Interviewer: The target is large ribosomal subunit protein bL25 from Cohnella. The site of interest spans strands, loops and helical stretches in the later part of its chain.

The target sequence: MSTTLQVQAREATSKGDLRKIRSSGFVPGVVYGKGLDSPTRISVDGKDLSAMLRSHPHAVIEIDIPGAGKHPVMMAELQRDSLSRQVTHIDFRRINMNEKITTSARLDVTGTSPGEKEGGMLQMILHEIEIECYPKDIPDSITVDVSGLEMGENLSISDLTLPSGVEAKQDPETVIIAVLAPQKERTEDEVDAINDETEENRKQHEAAVAVEKDV

The starting minibinder, 66 residues long: SYRFYYYEEDKNGTRTVWWTDDDTGYKYFLFFKKGKYRLYEVDRDGNGKQLEVTDDDIRLMKKLFR

How are its variants judged?

Designer: Every structure is predicted, and every outcome reflects a computed assessment of the interface, not a measurement. Each trial alters the template, meaning the best design so far.

Interviewer: What does Q50E+R66Q do to the binder?

Designer: Both are loop residues, with no contacts to assign because the starting design cannot be placed reliably. The modelled interface improves, and this becomes the template. Q66 rests against target I194 and T198, hydrogen-bonding to the latter, while E50 grazes target T174. The glutamine may help anchor the binder's end, but neither replacement is tested alone.

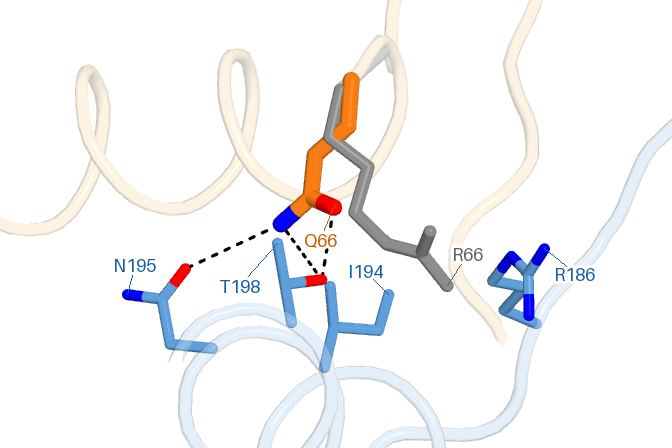
R66Q near target R186, I194, N195 and T198, with the old side chain gray, the new one orange and target residues blue. Here and below, any dashes link polar atoms that lie close in one sampled model; the text follows the consensus of the predictions, so the two can differ.

Interviewer: And F29W+L60Y?

Designer: F29, in the binder's third strand, lies against target Q123, I125 and L180; L60, in its helix, meets target V191. Computed binding goes down sharply, and no dependable pose remains. Tryptophan may be too bulky for that largely hydrophobic patch, though the tyrosine could contribute.

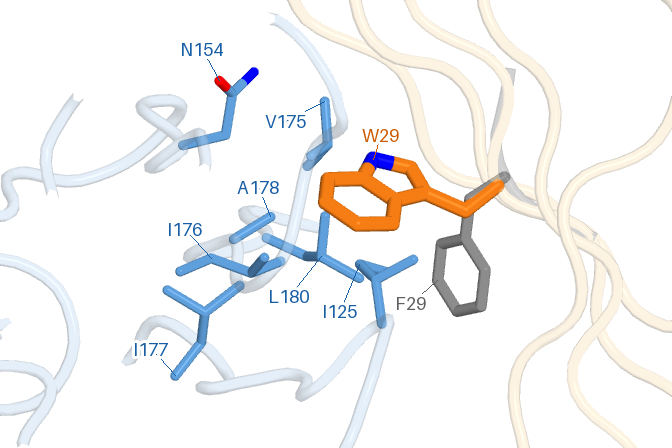
F29W overlaid on the template's pose, near target I125, V175, A178 and L180.

Interviewer: What about R3V+F31S?

Designer: Loop residue R3 touches target E188 and shares a backbone hydrogen bond with it. F31, in the third strand, covers target I125, V175 and A178. The modelled interface deteriorates badly, leaving the binder's placement uncertain. Small, polar serine probably cannot cover those hydrophobic side chains, but R3V may matter too.

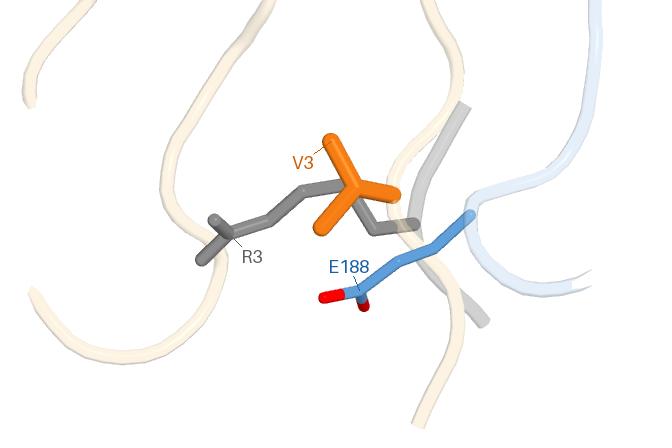
R3V overlaid on the template's pose, beside target E188.

Interviewer: How does E50N+R59K fare?

Designer: E50 only brushes target T174, as helix residue R59 does target N195. Computed binding goes far down, with no trustworthy pose. Such faint contacts do not explain the loss.

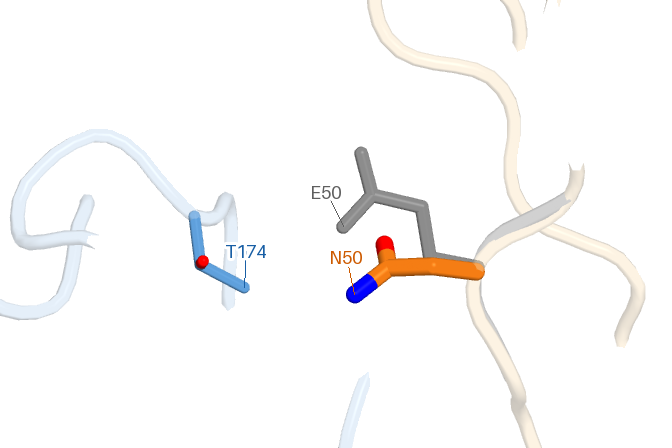
E50N overlaid on the template's pose, beside target T174.

Interviewer: What happens with S1K+F4E?

Designer: S1, at the binder's tip, touches target E188 and hydrogen-bonds through its backbone to target D189. F4, in the first strand, lies against target E185 and T187. The modelled interface deteriorates. The pose shifts, leaving both new residues with only glancing contacts. Binder K36 gains a salt bridge to target E173, but binder R3, Y5 and W18 lose packing. Repulsion between the new glutamate and target E185 is a plausible cause.

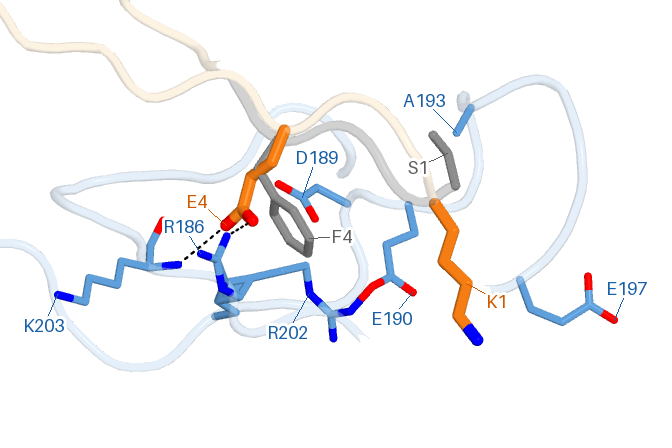
S1K+F4E, with the old binder overlaid on the new pose, near target R186, D189, E190 and A193.

Interviewer: And Y5R+F31V?

Designer: Y5 pairs its first-strand backbone with target R186 and contacts target E188 and V191; F31 sits on its hydrophobic patch. Computed binding goes down steeply, and the binder has no reliable placement. Losing either aromatic ring could remove important packing.

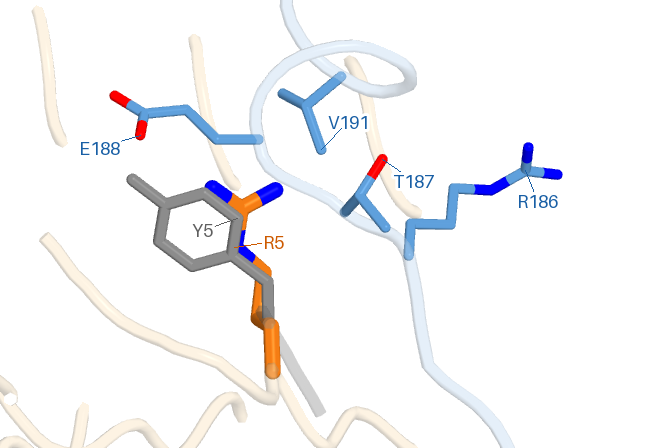
Y5R overlaid on the template's pose, near target R186, T187, E188 and V191.

Interviewer: What comes of F4R+G46H?

Designer: F4 rests on target E185 and T187, while loop residue G46 makes a backbone hydrogen bond to target H127. Computed binding goes up, and both replacements enter the template. R4 keeps the T187 contact and forms a salt bridge with E185. H46 retains the backbone bond. Elsewhere, binder V42 reaches target I125, and binder E8 loses packing against target G152. Charge complementarity at position 4 would fit both this result and the glutamate's, though H46 may contribute.

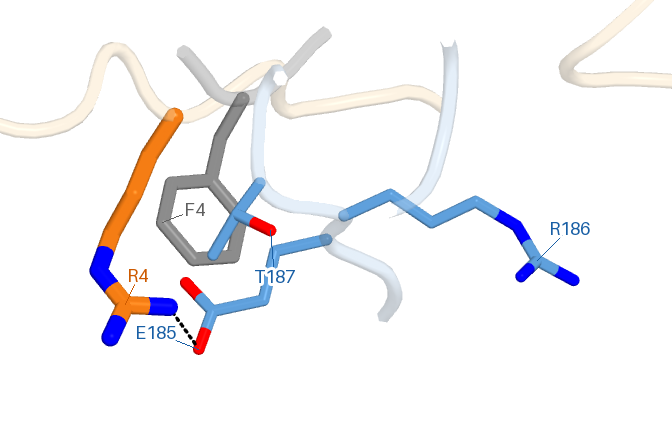
F4R beside target E185, R186 and T187.

Interviewer: How about Y6R+R38A?

Designer: Y6, in the first strand, contacts target P182 and E185. R38, in the fourth, forms a salt bridge with target D171 and a hydrogen bond to the backbone of target E173. The modelled interface deteriorates greatly. R6 pairs with E185, but A38 makes no lasting contact, and binder W18 leaves target A181. The new salt bridge, even with added polar contacts from binder K33 and K34, apparently cannot cover the losses.

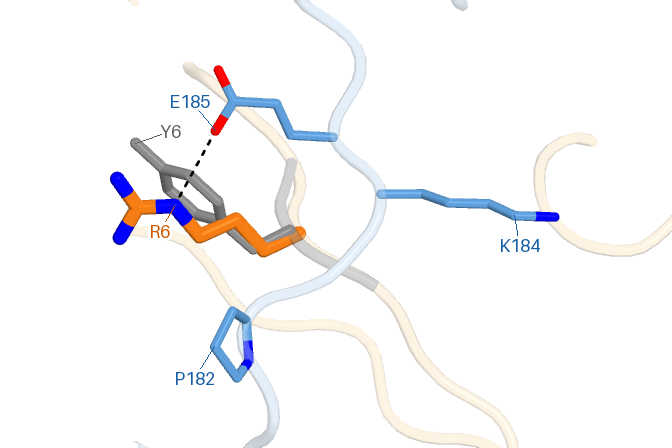
Y6R beside target P182, K184 and E185.

Interviewer: And G48L+E50N?

Designer: These loop residues sit at the fringe, G48 skimming target I125 and L126, and E50 target T174. There is a large drop in computed binding, and the pose becomes unreliable. The loop may need glycine's small size or flexibility. However, E50N appears in both this loss and an earlier one, so it is also suspect.

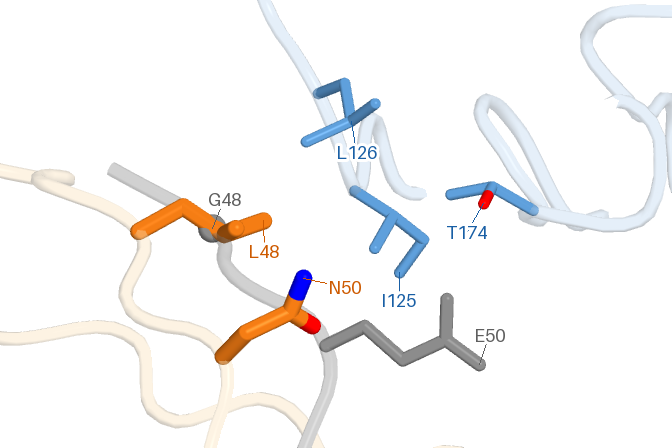
G48L+E50N near target I125, L126 and T174.

Interviewer: What does E8Q+L60Y do?

Designer: E8, in the first strand, hydrogen-bonds to the target backbone at G152 and A181, and L60 touches target V191. The modelled interface improves, so both are carried forward. Q8 bonds to the target backbone at V179 and A181 and leans on target L180. Y60 keeps V191 and adds a hydrogen bond to target D192, while binder K63 gains a salt bridge to target D196. A neutral amide may suit backbone partners better than a carboxylate does. Tyrosine's acceptance here also suggests that F29W drove the earlier loss, although the template differs.

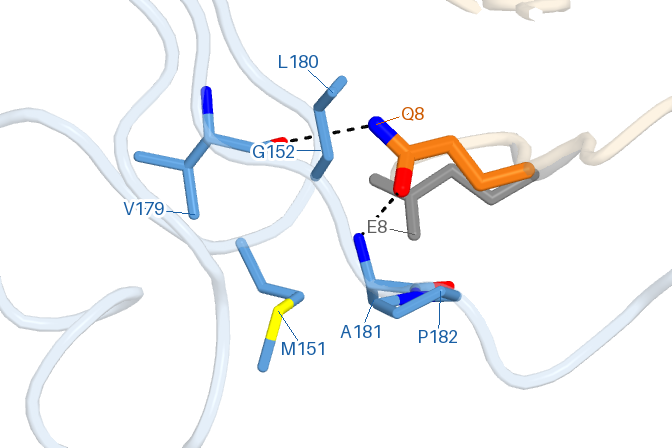
E8Q among target G152, V179, L180 and A181.

Interviewer: What about F31Y+E50R?

Designer: F31 now contacts target I125, N154, V175 and A178, and E50 still grazes target T174. Computed binding goes down heavily. Y31 keeps only V175, and binder Q8 and D10 lose contacts, while R50 forms a salt bridge with target D171 and binder lysines gain polar partners. The added hydroxyl probably fits the hydrophobic patch poorly, though the charge reversal could also hurt.

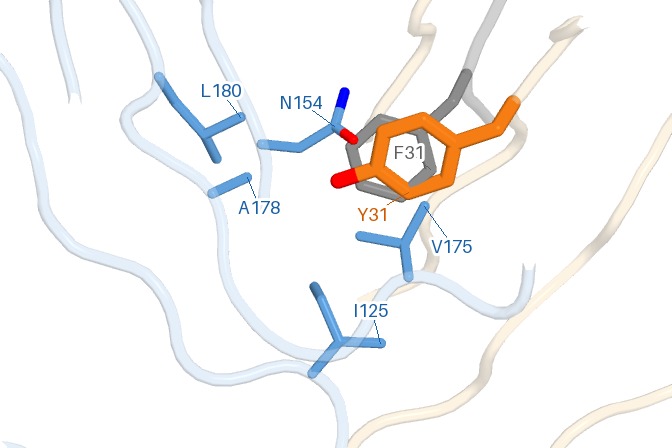
F31Y among target I125, N154, V175, A178 and L180.

Interviewer: And W18L+K63W?

Designer: W18, in the second strand, lies over target L180 and P182. Helix residue K63 bonds to the target backbone at V191, D192 and I194 and pairs with target D196. The modelled interface deteriorates severely. L18 has no stable contact. W63 finds target R186, V191 and N195, but the salt bridge is gone. Leucine seems too small to reach, and tryptophan cannot supply lysine's charge; either could be responsible.

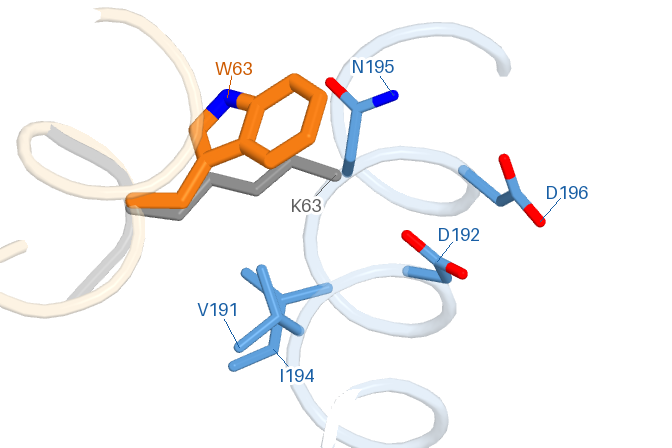
K63W near target V191, D192, I194, N195 and D196.

Interviewer: How does S1G+F31Y compare?

Designer: S1 makes only light contact with target E188 in this template, and F31 occupies its usual patch. Computed binding goes a long way down. G1 skims target D189, and Y31 holds target N154 and V175 but loses I125 and A178. A similar loss with a different partner strengthens the case against the hydroxyl.

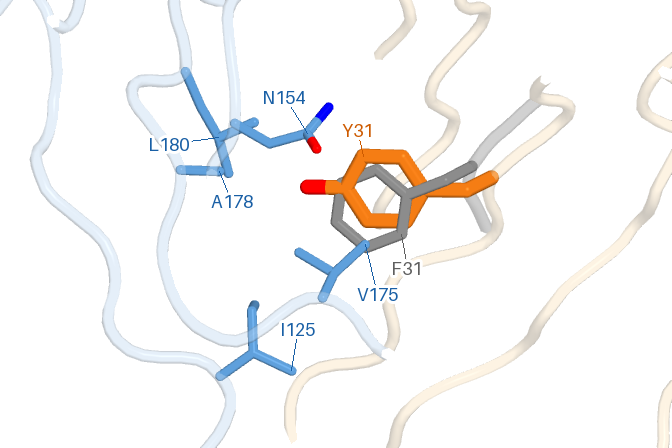
F31Y beside target I125, N154, V175, A178 and L180.

Interviewer: What happens with D10A+H46I?

Designer: D10, in the first strand, touches target G152 and sits near the similarly charged target E153. H46 rests against target H127 and bonds to it through the backbone. Computed binding goes up, giving a new template. A10 contacts both G152 and E153, and binder N12 gains a hydrogen bond to E153, as binder S1 does to target E188. Binder Q8 trades target V179 and L180 for M151. Since I46 only brushes target I125 and H127, relief of charge repulsion is the likelier explanation.

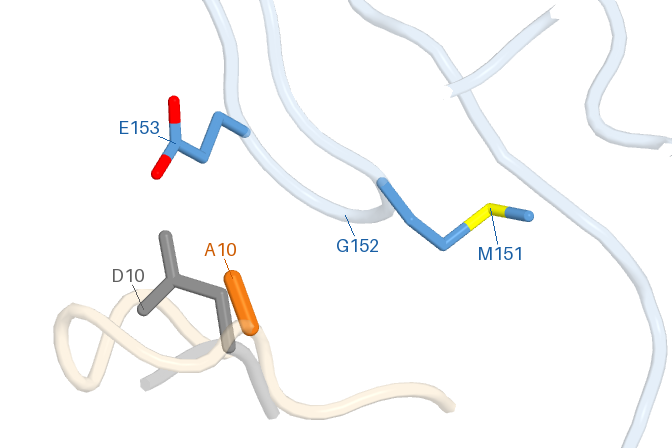
D10A beside target M151, G152 and E153.

Interviewer: And Y7W+F31L?

Designer: Y7 pairs its first-strand backbone with target K184 and touches target E185, while F31 covers its patch. The modelled interface deteriorates. W7 extends to target R186 but loses the backbone bond, L31 retains only target N154, and binder A10 and N12 lose contacts with target E153. Weaker strand pairing and poorer hydrophobic coverage probably outweigh gains at binder Y5, V42 and K63.

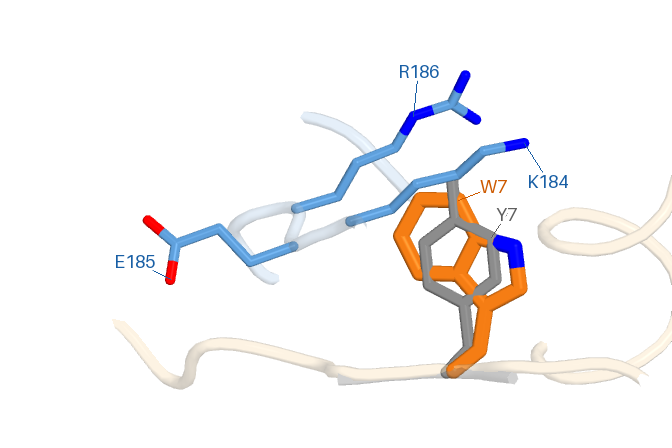
Y7W beside target K184, E185 and R186.

Interviewer: Which design ranks best overall?

Designer: The one carrying F4R+E8Q+D10A+G46I+Q50E+L60Y+R66Q relative to the start. Its modelled interface is far better and is predicted with confidence.

Its sequence: SYRRYYYQEAKNGTRTVWWTDDDTGYKYFLFFKKGKYRLYEVDRDINGKELEVTDDDIRYMKKLFQ

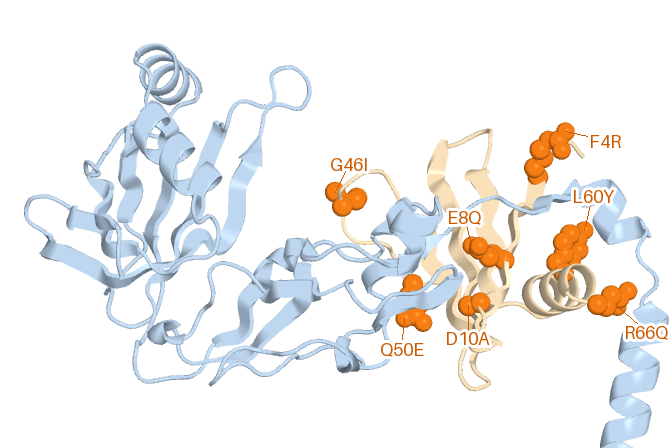
The whole final complex, with the target pale blue, the binder pale orange and side chains that differ from the start as orange spheres.

Interviewer: So what does this target want from a binder?

Designer: The predictions favor backbone pairing from binder R3, Y5 and Y7 to target E188, R186 and K184, alongside aromatic packing from binder W18, F29 and F31 across target I125, V175, A178, L180 and P182. Replacements come in pairs, so individual preferences are inferred, but phenylalanine at 31 has the most support: variants with serine, valine, leucine or tyrosine all rank lower.

Around that core, they favor side chains that complement the target's acids: arginine at binder position 4 for E185, arginine at 38 for D171 and E173, and a small neutral residue at 10 beside E153. Binder Q8, Y60, K63 and Q66 supply hydrogen bonds, and G48 and E50 seem worth keeping. The predictions argue against placing acids opposite target E185 or E153, enlarging binder position 29, or giving up aromatic packing in exchange for extra salt bridges.